Designing a minibinder against an anti-sigma F factor antagonist

An exposed β-strand edge beside a helix poses a mixed chemical problem: backbone groups need hydrogen-bond partners, hydrophobic side chains need cover, and the lysines and arginines around them must stay solvated or find a countercharge. Such is the site here, on the anti-sigma F factor antagonist from an Acholeplasmataceae bacterium.

Target sequence: MTLKVEMFIKRHILYTRLMGELDQNSVENLRIRISELIDKYQIRHLVLNFEKLDFMDSSGVGFIIGRYKRIRQDNGEVILCSLNDNIRRIVMLSGLAKICVIKMDEDEVNKYLGVV

Starting minibinder, 72 residues: GIRVRETAYFYFDGNDLVLAITYIFTEVDDDDEEEEEVEKDYDKKFMEEQYKTLNPEQKKKFEALFKLMKEN

Structure prediction before any mutation:
Amino acid sequence: MTLKVEMFIKRHILYTRLMGELDQNSVENLRIRISELIDKYQIRHLVLNFEKLDFMDSSGVGFIIGRYKRIRQDNGEVILCSLNDNIRRIVMLSGLAKICVIKMDEDEVNKYLGVV
Amino acid sequence: GIRVRETAYFYFDGNDLVLAITYIFTEVDDDDEEEEEVEKDYDKKFMEEQYKTLNPEQKKKFEALFKLMKEN
């Protein structure tokens, strides 16, 4: 099992592109790294890009909820983008759409956040 | 356990300084000692070449980010 994550920090926004599988084996280490970055770089908004994510289970949903709670402490938003049909179904059924912003892709995220 | 490989660099996108980080999380055999291994790689040559092209305002931002990135 391998999870690859490409991250970009710009204007207190953390963009995270997920590649591979987001499950119980990968979520704890990812959570630790994101938490460190949020604190160190004063991140306000977290963008999760699912374009190349092959699999996500309940551990992944829990990860997203945890990030939402942390980001909301600073009045930020968690934005999910580039959802394929399987990931979109999980997002909708789990209730994540009630707490996260959903956009088509990173271009739409940038328009929403006012990043040109 | 889990092996973590980190690669990091930064660059300018217009006037915005962007920190780029890649993590690779790989599951390793349980037969080994239970230690988390972190491999870090910084492209020093790329960052040095970037620095040479910067104006004074950009150099200030670069130096501030570099100092912060080196802090544990």

All structures and binding outcomes here are computed predictions, not measurements.

In the starting design, the binder's second strand pairs with the target's edge strand, with backbone hydrogen bonds from Leu19, Ile21, Tyr23, Phe25 and Glu27 to target Ile9, Met7, Val5, Leu3 and Met1, respectively. Binder Asp13 and Asp16 meet the basic patch of target Lys10 and Arg11, while the binder's second helix rests against target Lys40 and Tyr41. Each variant is made from, and compared with, the best design so far, called the parent.

The Thr26Glu variant is predicted to keep the affinity of the parent. This position lies in the pairing strand, but threonine only grazes target Met1 and Thr2, and glutamate does the same. The added charge finds no steady partner, and the replacement is not kept.

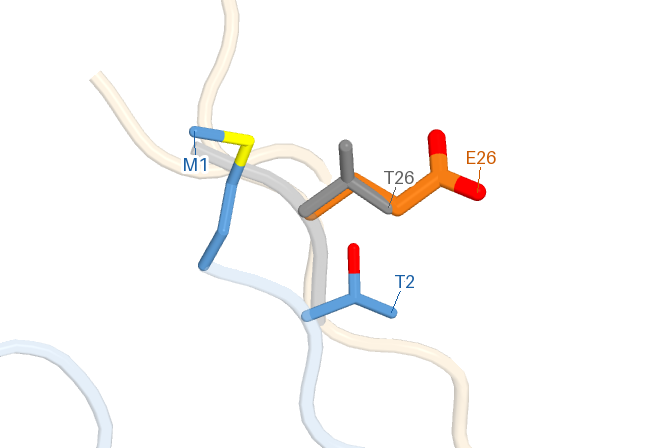
Binder Thr26Glu near target Met1 and Thr2, with the old side chain in gray, the new one in orange and target residues in blue. Dashes in these pictures mark polar contacts in a single prediction; the text counts only contacts that most of the models share.

The Glu27Pro variant, set against the parent, is modelled as an equivalent binder. Proline, which has no amide hydrogen, gives up the backbone hydrogen bond and packing with target Met1 and merely brushes Thr2. Binder Glu71 also loses its hydrogen bond to target Lys40. This end of the strand pairing seems dispensable, and the parent stays.

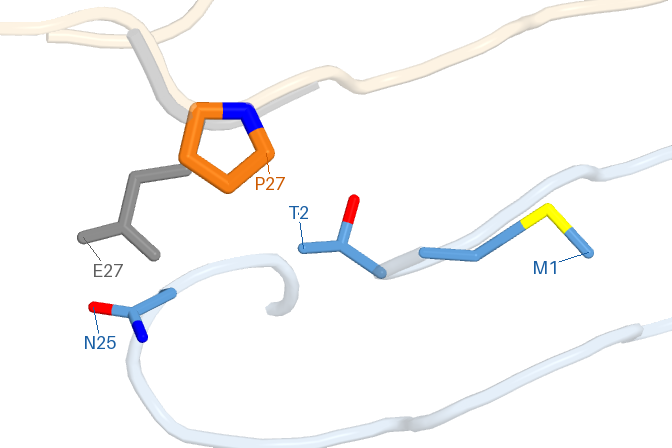
Binder Glu27Pro with target Met1, Thr2 and Asn25.

The Asn15Asp variant brings no predicted gain and no loss. The residue sits in the loop before the pairing strand, where neither amide nor carboxylate holds a contact with the target. The bond from binder Glu71 to target Lys40 again disappears without evident cost. Asn15 remains.

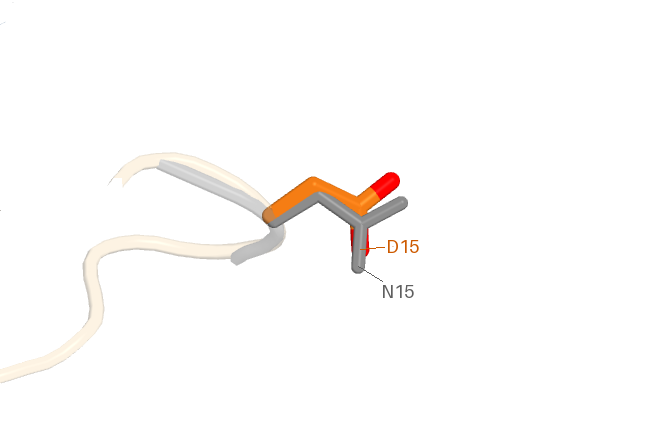
Binder Asn15Asp, with no target residue near enough to draw.

Next comes Lys40Arg/Lys44Tyr, and the resulting binder is predicted to be tighter than the parent. Neither lysine, in the third strand and first helix respectively, has a steady target contact, nor does the new Tyr44. Arg40 approaches target Arg33, a like charge, and binder Val4 gains packing against target Asn29. These contacts do not readily explain the gain, and neither replacement can be credited alone. Both are carried forward.

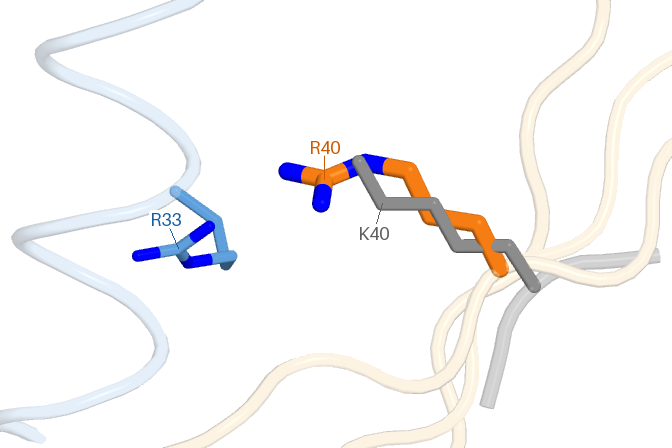
Binder Lys40Arg with target Arg33.

The Glu71Ala variant is expected to retain the affinity of this new parent. There, Glu71, near the C-terminus, only skims target Lys40, whereas alanine makes a backbone hydrogen bond to it. Such a bond needs no particular side chain, and the carboxylate appears to add little. The parent is unchanged.

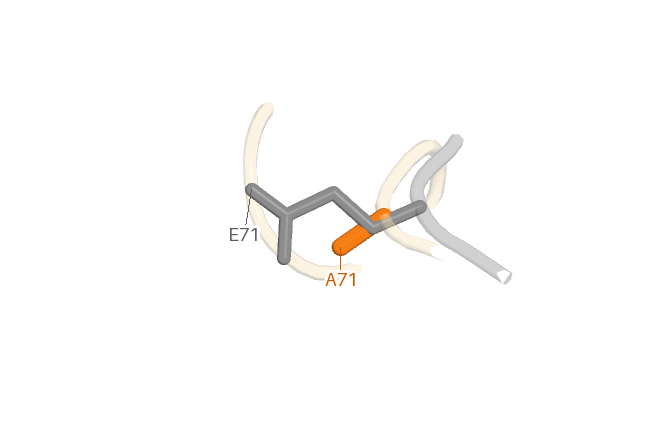
Binder Glu71Ala, with no target residue within drawing range.

The Asp16Pro/Glu27Phe variant, compared with the parent, is a far weaker binder in the prediction. Pro16 still lies against target Lys10 and Arg11 but cannot form aspartate's salt bridges. At the strand's other end, Phe27 keeps the backbone bond to target Met1 and adds packing on Met1, Asn25 and Ser26. Binder Glu36 gains a salt bridge to target Arg33 as binder Arg40 moves away from it, and binder Val4 leaves target Asn29. Lost charge pairing or proline's constraint on the strand could be responsible, though neither replacement is tested alone. Both are discarded.

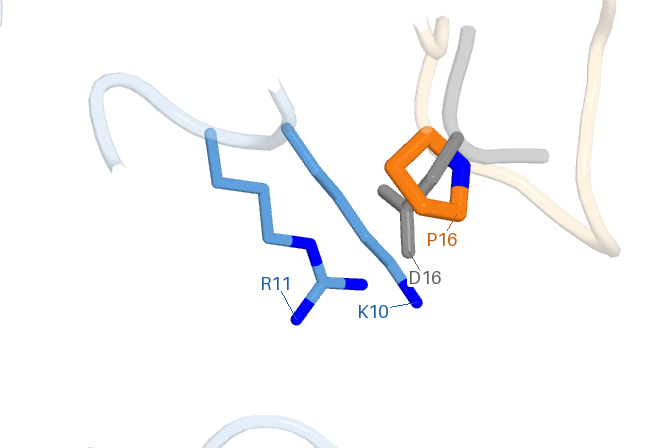
Binder Asp16Pro with target Lys10 and Arg11.

The Glu36Val variant is a keeper, predicted to bind the target better. In the parent this third-strand glutamate has no lasting target contact, and valine only just reaches target Asn29. So light a touch hardly accounts for the result. Valine's preference for β structure may steady the binder's own sheet, but that is an inference. This becomes the parent.

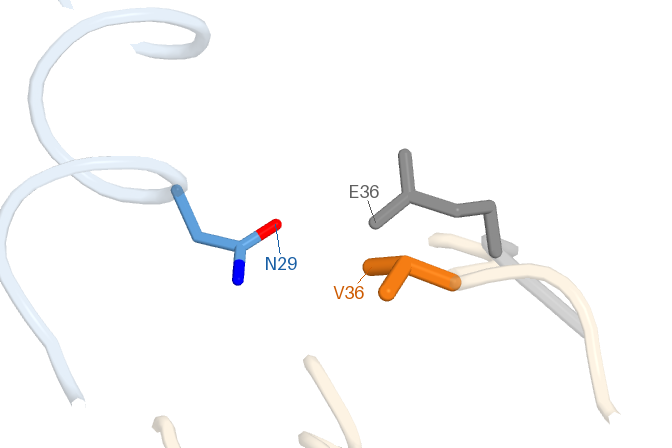
Binder Glu36Val with target Asn29.

With Leu68Glu/Glu71Ser, the resulting binder is computed to be far looser than the parent. Glu68, in the second helix, preserves the backbone hydrogen bond to target Lys40 but loses leucine's packing on target Tyr41, and Ser71 lets go of its own bond to that lysine. Since position 71 has tolerated alanine, the likelier cause is a charge replacing the hydrophobic contact at 68, although serine is not separately tested. The pair is dropped.

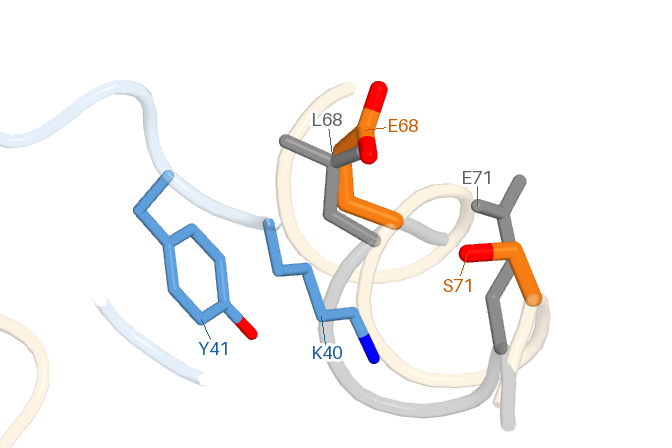
Binder Leu68Glu/Glu71Ser with target Lys40 and Tyr41.

The Phe25Leu variant is predicted to gain affinity. Phenylalanine lies between the target's strand and helix, against Leu3, Val5, Asn29, Leu30 and Arg33. Leucine keeps the backbone bond to target Leu3 but packs instead against Met1, Ser26 and Asn29. Binder Glu6 now lies against target Arg33 in a salt bridge, and binder Ile21 reaches target Met7, while binder Thr22 and Val38 lose packing on target Lys4 and Arg33, respectively. The smaller side chain may let the surrounding interface settle more comfortably. Leu25 is carried forward.

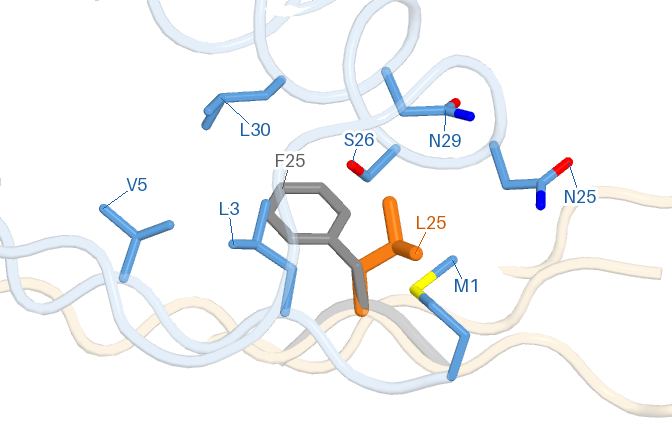
Binder Phe25Leu among target Met1, Leu3, Val5, Asn25, Ser26, Asn29 and Leu30.

The Leu65Ile variant, set against this parent, is an equivalent binder by prediction. Either isomer rests on target Tyr41 from the second helix, and binder Leu68 picks up packing on target Lys40 to no clear benefit. The branching of this aliphatic side chain seems unimportant, and Leu65 stays.

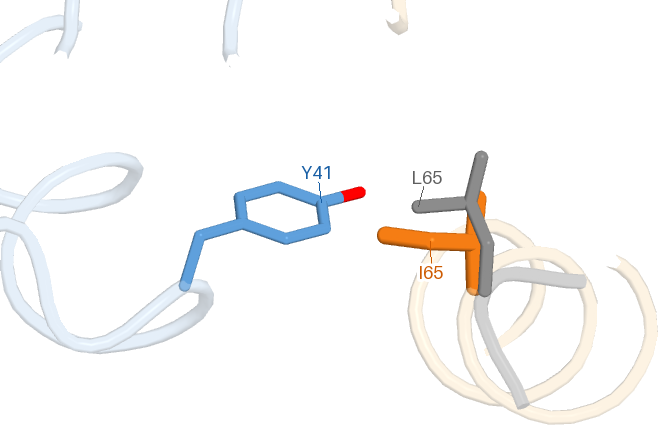
Binder Leu65Ile with target Tyr41.

The Tyr42Phe variant shows neither gain nor loss in computed binding. Removing the hydroxyl from this loop residue removes its hydrogen bond to target Arg33. Binder Tyr23 gains a bond to the backbone of target Leu30, and binder Ile21 slips off target Met7. Either the changes offset one another or the hydroxyl's bond is worth little. The parent stands.

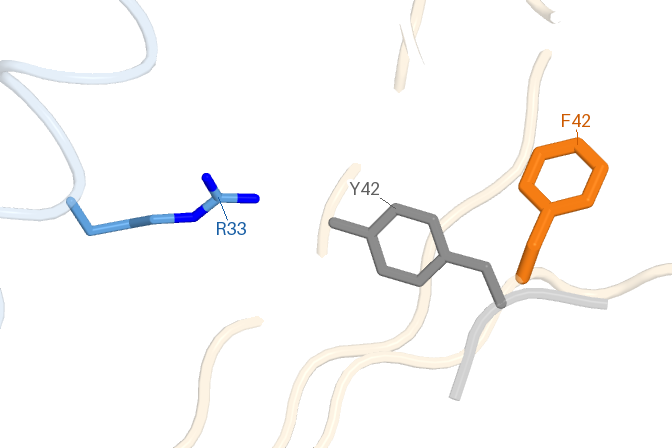
Binder Tyr42Phe with target Arg33.

The next replacement is Val18Asp, and it gives a binder predicted to be much looser than the parent. Valine, in the pairing strand, lies against target Phe8 and Lys10. Aspartate keeps only the lysine contact and forms no salt bridge with it. Binder Asp16 loses packing on target Lys10 and Arg11, as does binder Glu6 on target Arg33. New contacts from binder Tyr23 to the target Asn29 backbone and from binder Leu68 to target Lys40 do not compensate. Aspartate is probably both a poor cover for the aromatic ring and a poor strand former, and Val18 is retained.

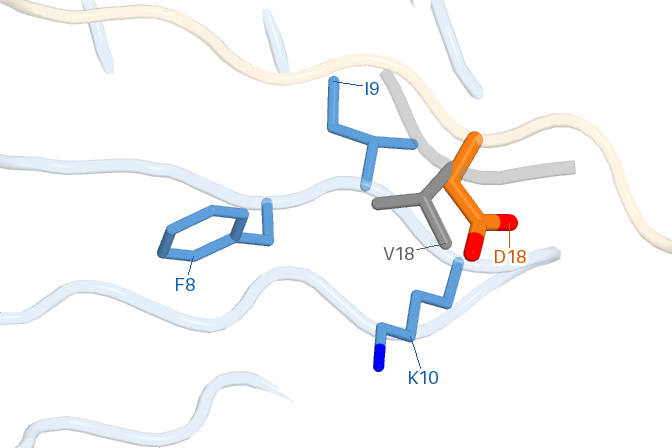
Binder Val18Asp with target Phe8, Ile9 and Lys10.

The Ile2His/Asp13Glu variant is expected to match the parent's affinity. Both positions are in the first strand. Histidine, like isoleucine, hardly reaches target Asn25 and Asn29, and Glu13 preserves the salt bridge to target Lys10. Binder Ile24 gains packing on target Met1 and Lys4, and binder Tyr23 bonds to the target Leu30 backbone. In exchange, target Met1 loses its packing with binder Leu25 and its backbone bond with Glu27, and target Met7 loses binder Ile21. The trade appears even, and neither replacement is kept.

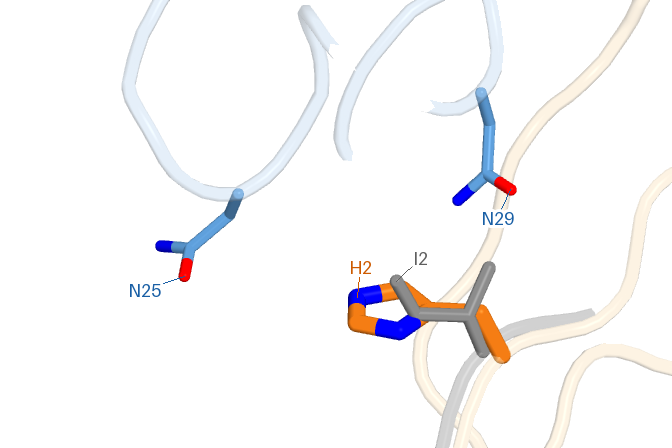
Binder Ile2His with target Asn25 and Asn29.

The Leu68Tyr variant, relative to the parent, is modelled as a far weaker binder. Tyrosine keeps the backbone bond to target Lys40 and lies against both Lys40 and Tyr41, and binder Tyr23 gains a bond to the target Asn29 backbone. Binder Glu71 loses its bond to target Lys40, and binder Glu6 its packing on target Arg33. These contacts do not explain so large a drop; perhaps the bulky ring disturbs the seating of the helix. Leu68 stays.

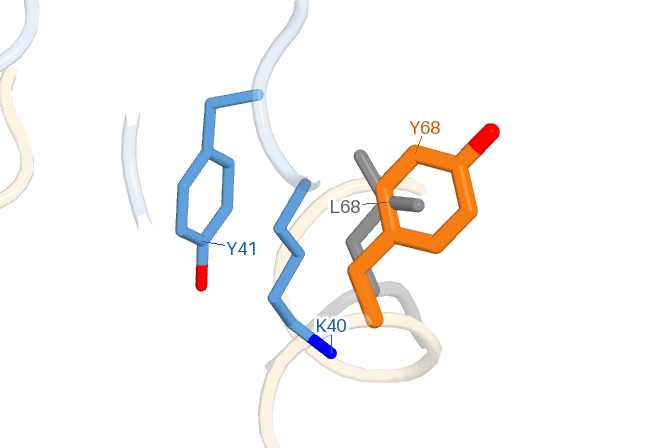
Binder Leu68Tyr with target Lys40 and Tyr41.

The Thr22Asn variant comes out level with the parent in predicted binding. Although central in the pairing strand, threonine only brushes target Lys4 and Val5, and asparagine only Val5 and Glu6. Binder Tyr23 bonds to the target Leu30 backbone and binder Ile24 meets target Lys4, while binder Ile21 leaves target Met7. Either small polar residue seems to serve, and Thr22 remains.

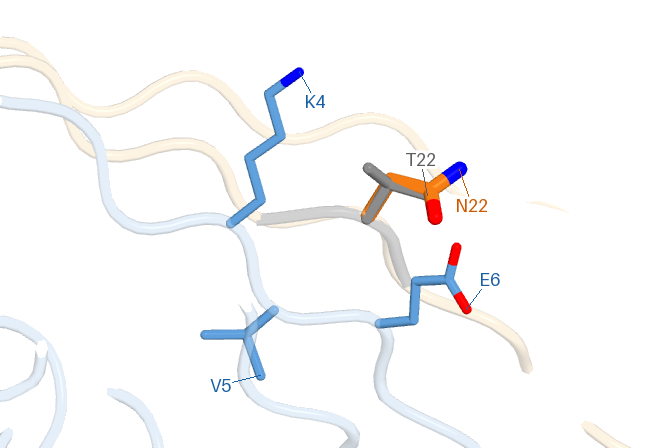
Binder Thr22Asn with target Lys4, Val5 and Glu6.

With Leu19Tyr, the resulting binder is predicted to be looser than the parent. Tyrosine makes the same backbone bond to target Ile9 and the same contacts with Ile9 and Tyr41, and binder Tyr23 adds a bond to the target Leu30 backbone. No lost contact explains the result, but a larger, more polar ring may fit this space less well. The replacement is dropped.

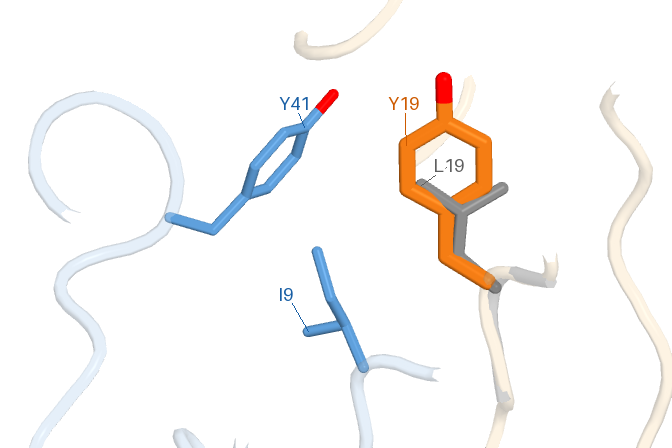
Binder Leu19Tyr with target Ile9 and Tyr41.

The best design overall is Phe25Leu/Glu36Val/Lys40Arg/Lys44Tyr, which is predicted to bind far better than the start and has a confidently modelled interface. In this complex, binder Arg40 lies against target Arg33 and forms a salt bridge with target Glu36, which may offset the closeness of like charges.

Final sequence: GIRVRETAYFYFDGNDLVLAITYILTEVDDDDEEEVEVERDYDYKFMEEQYKTLNPEQKKKFEALFKLMKEN

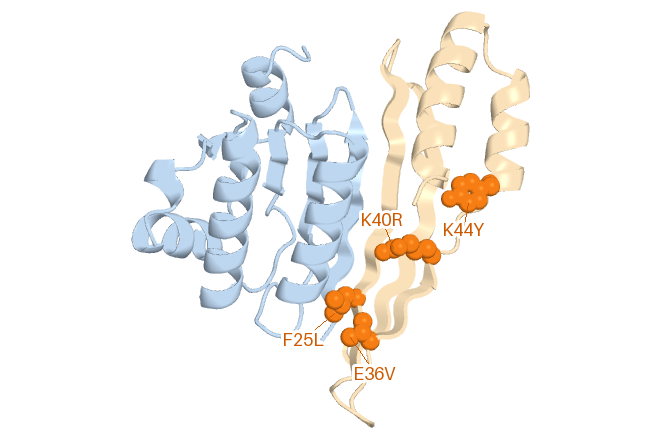
The whole final complex, with the target in pale blue, the binder in pale orange and the side chains that differ from the start as orange spheres.

For this target, the predictions favor a binder strand paired along the exposed edge, with hydrophobic side chains covering the surface beside it. Binder Val18 and Ala20 cover target Phe8, Leu19 meets target Ile9 and Tyr41, and Ile21 and Tyr23 span the target's strand and helix, although Ala20, Ile21 and Tyr23 are never varied. Leucine is preferred to the aromatic residues tried at binder positions 19, 25 and 68, while either leucine or isoleucine serves at 65. Acidic residues at binder positions 6, 13 and 16 complement target Arg33, Lys10 and Arg11. The predictions also favor binder Val36, and Arg40 together with Tyr44, for less certain reasons.

Binder positions 2, 15, 22, 26 and 42 accept the replacements tried without benefit, as do 27 with proline and 71 with alanine. What the predictions disfavor is aspartate at the hydrophobic position 18, tyrosine where leucine already fits and, on the weaker evidence of paired replacements, a charge at 68 or proline in place of the salt-bridging Asp16.